A binder to this site on the bacterial ribonuclease VapC faces a chemically mixed surface: helices that set lysine and arginine beside hydrophobic side chains, and a short loop carrying glycine and histidine. Any polar group it buries there loses water and needs a new partner.

Target sequence: MPKTLLDTDILSEYLKGHDRNVIRRAADYARRHGVFTFTSVTVHEIAYGLELKDAPAQLQKALLWLNQNEEITPTAADYLQAATIKATARKQGSIVELPDCLIAAVAIRLGLPLATGNTEDFQAIQRTAVALHIENWRNP

Starting nanobody (VHH), the first reference: EVQLVESGGGLVQAGGSLRLSCVASGINIGLDNMAWYRQPPGNERDWVATINEFGTDYADSVKGRFTVSRDNAKNTLYLQMNSLEPEDTATYYCWDGWRDIWGQGTLVTVSS

This is the structural model for those sequences.
């Protein structure tokens, strides 16, 4: 399996540990690549969710583990491409939010497939940017 | 050579409690993603609870009644089941998610 960018849904599920399909694919991926690859957007969303739960011990463990992996910081160019994606999707009748557009822009720039369980929003983005490949790790 | 063996199942009246054990041999379960699943008669296997290095999580139907834990010195995963209901009747399976191995199951029957 190729190097893959993980979205927040997949990484959050890995931390929770109950979706057999996600866990099995993640274990296979980690054996081949050694580390996960995700954006700073995903780190932000995981940290926000754990802050909202008032779970400081879980947050500390999650942040230490995340720091052992490959975090990609979006560039200014990624923000501009995300603006184009978001505007194009809106003109096509779809509302997609900045976090997903940024994650997609990073995946396109790096030439990486995107692993997600939230295919609806990324399919709307895919219709605006033909270079995005998505994989649903919640599928068997 | 690698085995997960569940025990502690049985017949219990509604409102009662049981503690299931899953003993691992041939591996060290340590911080593995470990889970309990259950298969009600004539149904598919459903997720119940997970424990890993980040914490625990529970299916909504058992939250507040069931507690997953582990004892690394005994290489054992536990499921404490309180306030049991007839709907909890199932064969309970232990799962090591990182290795994708299952135990043989232990039957829990909750009578009304």
């Amino acid at each position: 399996m190729p190097k893959t960018l993980l979205d927040t849904d997949i990484l959050s599920e890995y931390l929770k540990g109950h979706d057999r399909n996600v866990i099995r694919r993640a274990a296979d991926y980690a054996r081949r690549h050694g580390v996960f690859t995700f954006t700073s957007v995903t780190v932000h969303e995981i940290a926000y969710g754990l802050e909202l739960k008032d779970a400081p011990a879980q947050l500390q463990k999650a942040l230490l583990w995340l720091n052992q992996n490959e975090e990609i910081t979006p560039t200014a160019a990624d923000y501009l491409q995300a603006a184009t994606i978001k505007a194009t999707a809106r003109k096509q009748g779809s509302i997609v939010e900045l976090p997903d557009c940024l994650i997609a822009a990073v995946a396109i720039r790096l030439g990486l497939p995107l692993a997600t369980g939230n295919t609806e929003d990324f399919q709307a983005i895919q219709r605006t940017a033909v270079a995005l490949h998505i994989e649903n790790w919640r599928n068997p | 050579e690698v085995q997960l063996v569940e025990s502690g199942g049985g017949l219990v009246q509604a409102g009662g409690s049981l503690r299931l054990s899953c003993v691992a041999s041939g591996i060290n379960i340590g911080l593995d993603n470990m889970a309990w699943y259950r298969q009600p008669p004539g149904n598919e296997r459903d997720w119940v609870a997970t424990i890993n290095e980040f914490g625990t999580d529970y299916a909504d139907s058992v939250k507040g009644r069931f507690t997953v834990s582990r004892d690394n010195a005994k290489n054992t995963l536990y499921l404490q089941m309180n306030s049991l209901e007839p709907e909890d009747t199932a064969t309970y399976y232990c799962w090591d998610g990182w290795r994708d191995i299952w135990g043989q199951g232990t039957l829990v029957t909750v009578s009304s």

Numbering is sequential along each chain and follows no antibody scheme. Each step edits the binder and is compared with the reference, the best design so far. All structures and binding outcomes are computed, with no experimental support.

## Step 1: N33Q

In the presence of N33Q, predicted binding is greatly enhanced. In CDR1, N33 lies against target G17 and hydrogen-bonds to its backbone. Q33, one methylene longer, instead bonds to the backbone of target Y14 and packs on I23, so added reach may explain the gain. Elsewhere, binder D57 gains packing and a hydrogen bond with target H18, binder D100 meets target R24, and binder Y37 loses its bond to the H18 backbone. This variant becomes the reference.

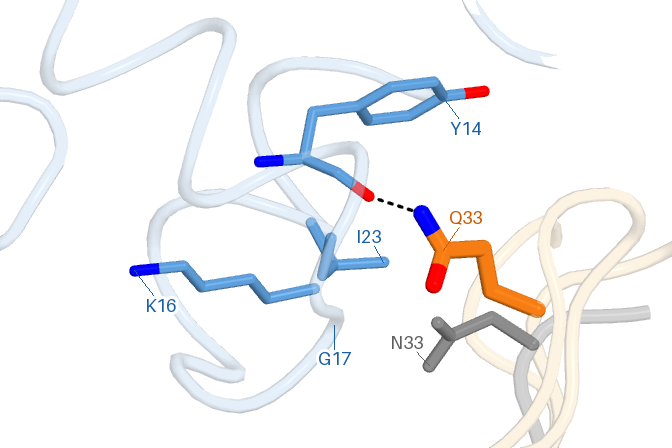
N33Q near target Y14, K16, G17 and I23, with the old side chain gray, the new one orange and target residues blue. The close-ups each come from a single predicted structure, whose polar contacts are dashed; the text goes by what most predictions agree on, which may be fewer bonds.

## Step 2: N28T

It would seem that N28T leaves predicted affinity about where it was. Neither side chain at this CDR1 position touches the target steadily, which plausibly explains the indifference. The reference keeps N28.

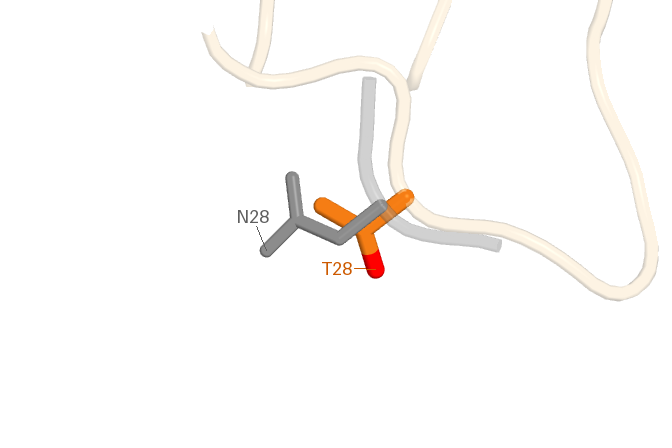
N28T, with no target residue close enough to draw.

## Step 3: T50H+W98V

The complex bearing T50H+W98V is predicted to be much looser than the reference, and no reliable pose emerges. In the reference, T50 (CDR2) rests on target G17 and hydrogen-bonds to its backbone. W98 (CDR3) covers target A27, A30 and R31, and its own backbone bonds to R31. Histidine may crowd the loop, or valine may cover too little helix. Both edits are dropped.

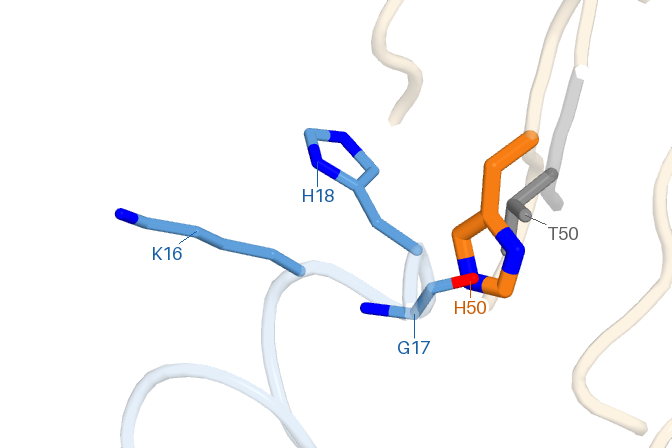
T50H near target K16, G17 and H18.

## Step 4: D57N

For the D57N variant, the modelled interface binds better. In CDR2, D57 packs against and hydrogen-bonds to target H18, whereas N57 packs on target K16 and bonds to its backbone. An amide can donate a hydrogen bond to a backbone carbonyl, which a carboxylate cannot, and this may underlie the gain. D57N joins the reference.

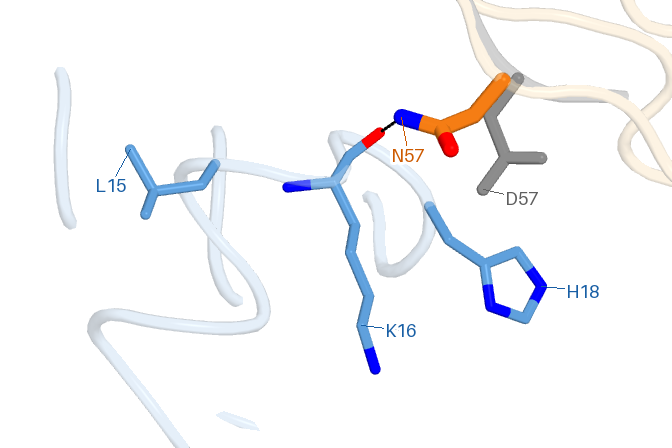
D57N near target L15, K16 and H18.

## Step 5: F54Y

With F54Y present, computed binding is sharply diminished. F54 in CDR2 nestles among target Y14, L15, K61, A62 and W65. Tyrosine adds a hydrogen bond to W65 but loses K61 and A62, suggesting that its hydroxyl shifts the ring out of a snug, largely nonpolar seat. F54 stays.

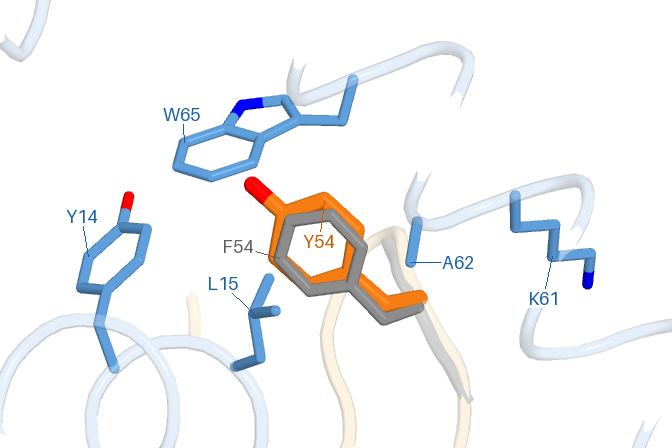
F54Y among target Y14, L15, K61, A62 and W65.

## Step 6: G97R

G97R appears to leave predicted affinity far lower. G97 in CDR3 only grazes target I23 and A27, and the arginine variant cannot be placed with confidence. There may be no room for a long cation, or the loop may need glycine's flexibility. G97 is retained.

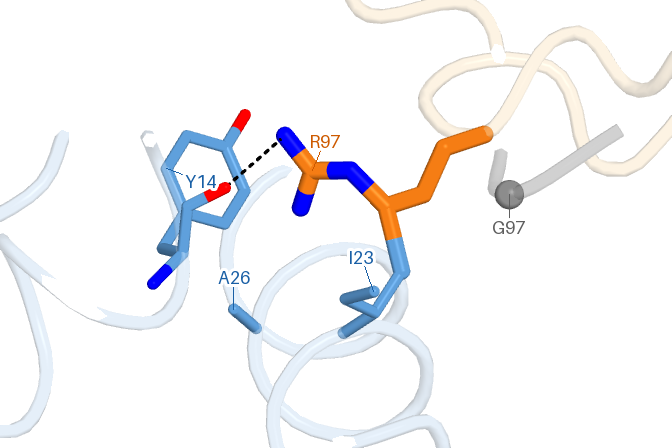
G97R near target Y14, I23 and A26.

## Step 7: T50R+W98F

The complex carrying T50R+W98F is expected to be far looser, and its geometry is unresolved. Arginine puts bulk and charge where T50 meets target G17, while phenylalanine offers target A27, A30 and R31 a smaller ring. Either could be responsible, and neither is kept.

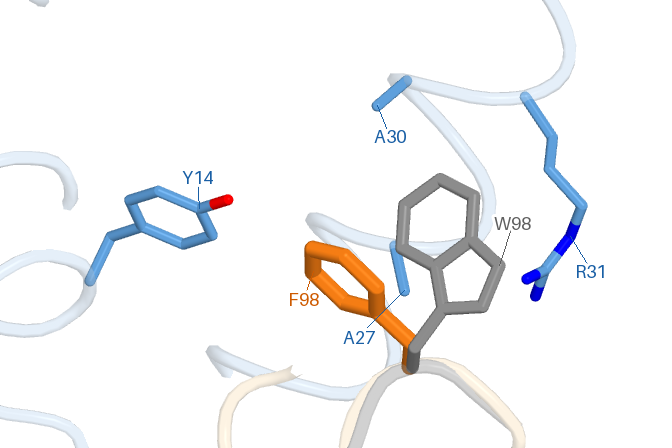
W98F laid onto the earlier design's pose, near target Y14, A27, A30 and R31.

## Step 8: T50Y+E53A

For T50Y+E53A, the interface is predicted to bind much worse, with no dependable pose. E53 in CDR2 merely brushes target K61 and W65, so crowding of target G17 by tyrosine is the more obvious suspect, although the edits are not separated. The reference stands.

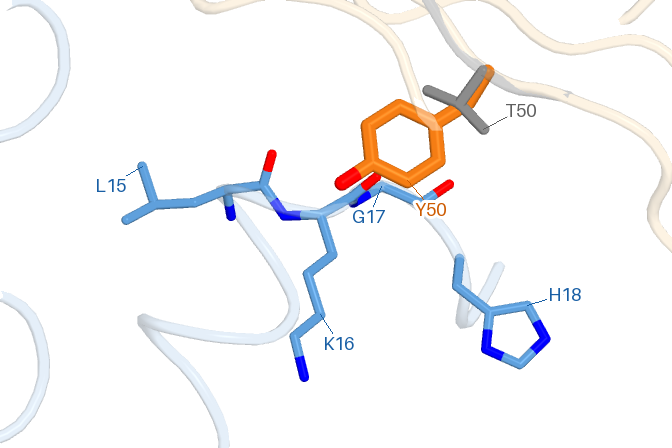
T50Y laid onto the earlier design's pose, near target L15, K16, G17 and H18.

## Step 9: F54K

In the presence of F54K, modelled binding is greatly diminished, and the pose becomes uncertain. Lysine removes the ring that packs on target Y14, L15 and W65 and brings a positive charge near target K61. As with tyrosine, polarity seems poorly accommodated. F54 remains.

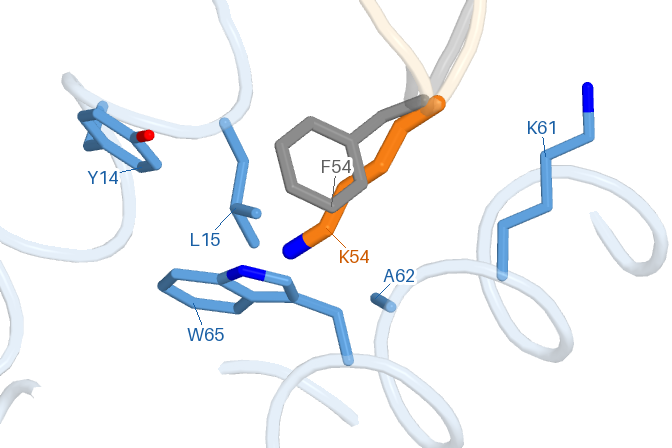
F54K laid onto the earlier design's pose, among target Y14, L15, K61, A62 and W65.

## Step 10: Q33M+F54Y

It would seem that Q33M+F54Y lowers predicted affinity greatly. No credible pose is found. Methionine lacks the amide that bonds to the target Y14 backbone, but F54Y is already costly alone, so the effect of Q33M is unknown. Both are discarded.

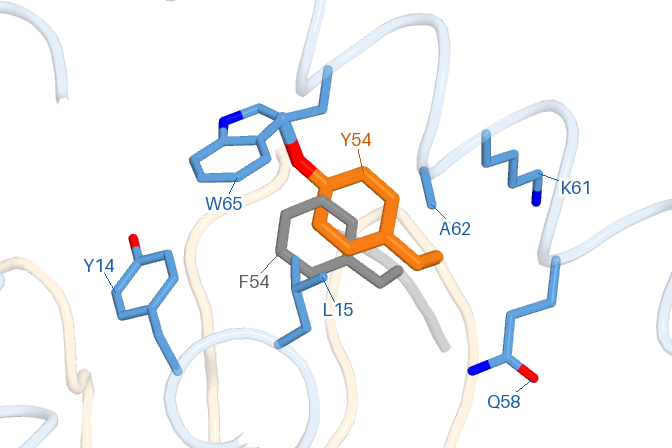
F54Y near target Y14, L15, Q58, K61, A62 and W65.

## Step 11: N52W

The modelled complex with N52W is likely much looser than the reference. N52 in CDR2 hydrogen-bonds to the backbone of target L15, and the tryptophan variant has no well-defined pose. A bulky indole probably cannot reproduce that close polar contact. N52 is kept.

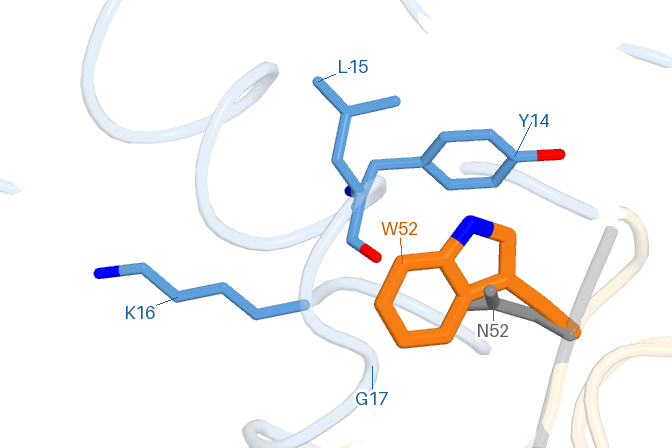
N52W laid onto the earlier design's pose, near target Y14, L15, K16 and G17.

## Step 12: N57R

For the N57R variant, the computed interface binds far worse, and placement is unreliable. Arginine can also donate hydrogen bonds, but it is much longer than asparagine and may be repelled by target K16. The reference keeps N57.

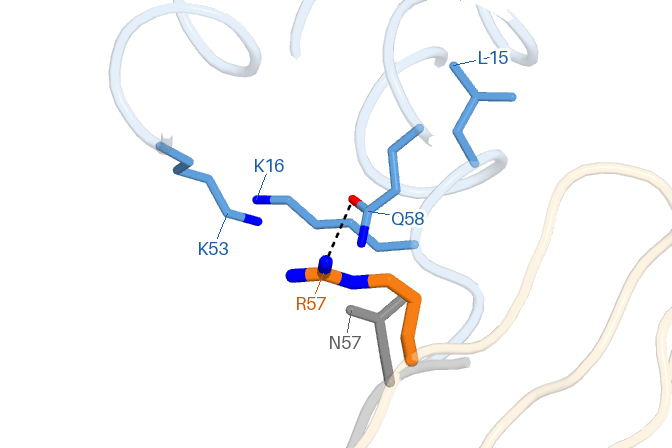
N57R near target L15, K16, K53 and Q58.

## Step 13: T50P

With T50P, predicted binding is diminished. Proline still packs on target G17 and adds H18, which binder N57 now also touches, but the hydrogen bond to the G17 backbone disappears. The extra packing apparently does not replace it, and proline may also strain the binder's backbone. T50 stays.

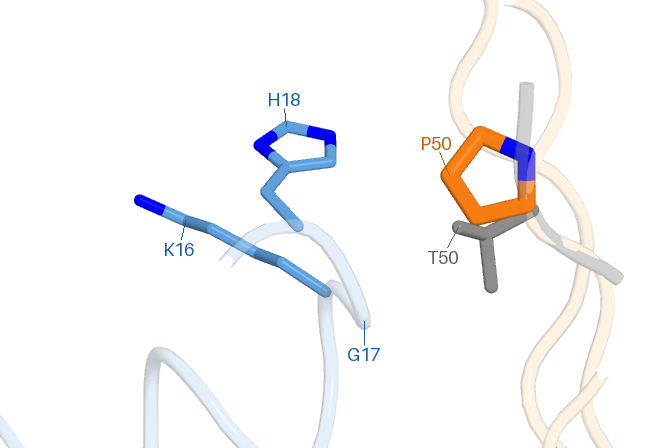
T50P near target K16, G17 and H18.

## Step 14: G97A+W98L

G97A+W98L appears to leave computed affinity much lower. Both new residues hydrogen-bond through their backbones to target R24, which binder W95 also contacts, but the hold of W98 on target A27, A30 and R31 is gone. CDR3 seems to settle differently along the helix, through either edit or both. Neither is adopted.

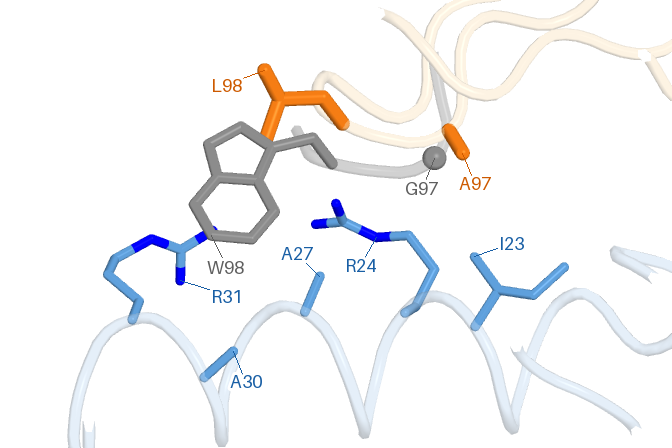
G97A+W98L near target I23, R24, A27, A30 and R31.

## Step 15: T50Q+W98Q

The complex bearing T50Q+W98Q is predicted to be far looser, and it yields no trustworthy pose. Glutamine may be too long beside target G17, or too polar against target A27 and A30. The reference is unchanged.

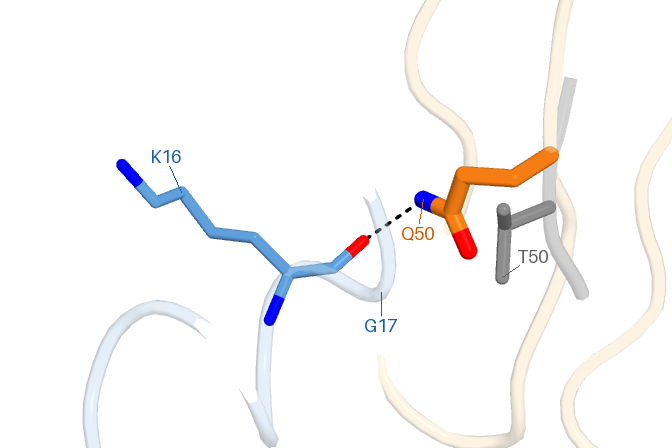
T50Q near target K16 and G17.

## Step 16: L31D+E53Q

For L31D+E53Q, the interface is expected to bind better. Q53 packs on target W65, which E53 only skims, and a neutral amide may sit more easily against the indole. Position 31 in CDR1 makes no stable target contact before or after, but an indirect contribution remains possible. Both edits enter the reference.

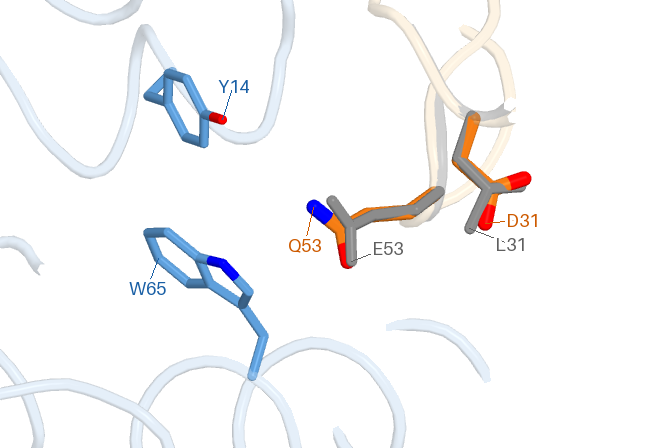
L31D+E53Q near target Y14 and W65.

## Step 17: Q53E+N57D

In the presence of Q53E+N57D, modelled binding is diminished. E53 returns to glancing contact with target K61 and W65, D57 trades target K16 for H18, and binder F54 loses target A62. The result fits a preference for neutral amides despite the nearby lysines, without apportioning the loss. Q53 and N57 stay.

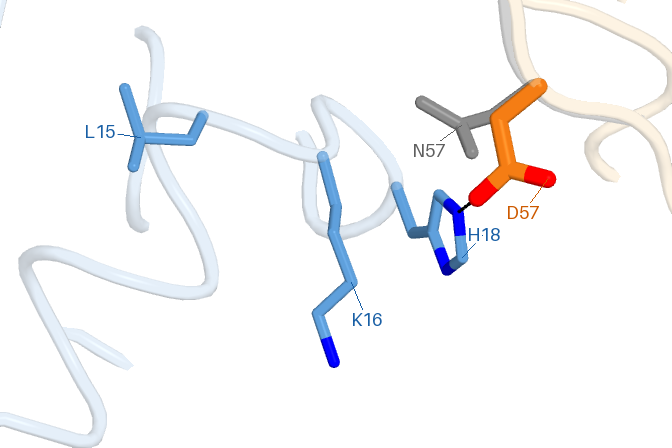
N57D near target L15, K16 and H18.

## Step 18: Q33W+Q53E

It would seem that Q33W+Q53E leaves predicted affinity far lower, with no convincing pose. Tryptophan may not fit where Q33 meets target Y14 and I23, and glutamate may weaken packing on target W65. Neither edit is carried forward.

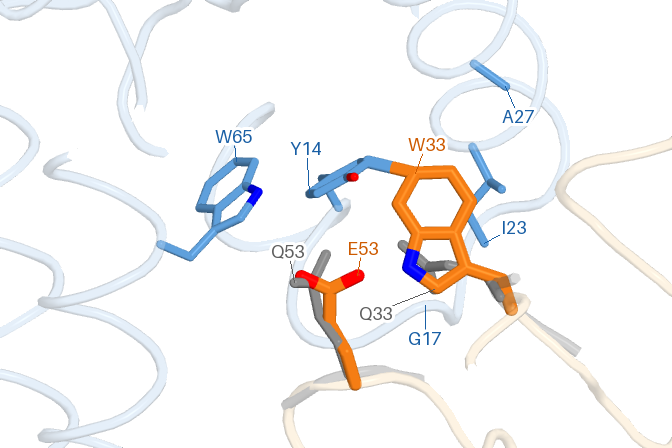
Q33W+Q53E near target Y14, G17, I23, A27 and W65.

## The final design

The best design comes from step 16 and carries L31D+N33Q+E53Q+D57N. Its interface is confidently modelled, and it is predicted to bind far better than the starting nanobody.

Final sequence: EVQLVESGGGLVQAGGSLRLSCVASGINIGDDQMAWYRQPPGNERDWVATINQFGTNYADSVKGRFTVSRDNAKNTLYLQMNSLEPEDTATYYCWDGWRDIWGQGTLVTVSS

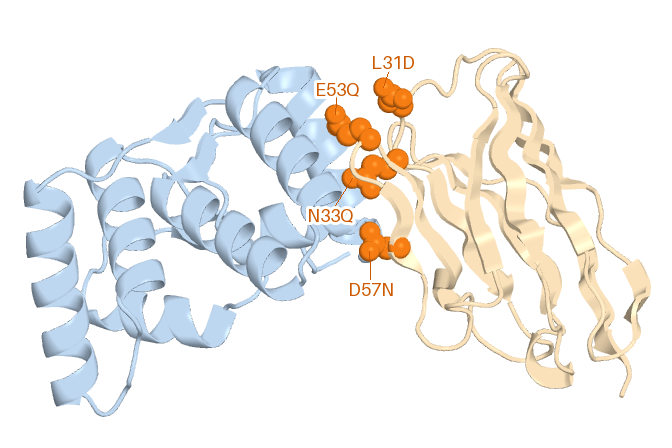
The final complex, with the target pale blue, the binder pale orange and side chains that differ from the start as orange spheres.

## What the target wants

The predictions favor neutral polar side chains that hydrogen-bond to the target's backbone: binder Q33 to Y14, N52 to L15, N57 to K16 and T50 to G17. Beside these, they favor phenylalanine at binder position 54, in the patch around target L15 and W65. Binder Q53 also rests on W65, though its benefit is seen only together with D31.

On the neighboring helix, binder W98 covers target A27, A30 and R31, with G97 beside it. Every variant lacking W98 is predicted to bind far worse, but each has a second edit. Binder Y37, W95 and W102 surround target R20, which forms a salt bridge with binder D100, and binder W47 packs on target H18. These supporting positions are untested.

The predictions argue against polar substitutes for F54, tryptophan at 52, arginine at 57 or 97, aspartate at 57 and proline at 50. From paired edits only, they also caution against larger residues at 50, tryptophan at 33 and glutamate at 53. An added hydrogen bond does not appear to compensate when established packing is lost.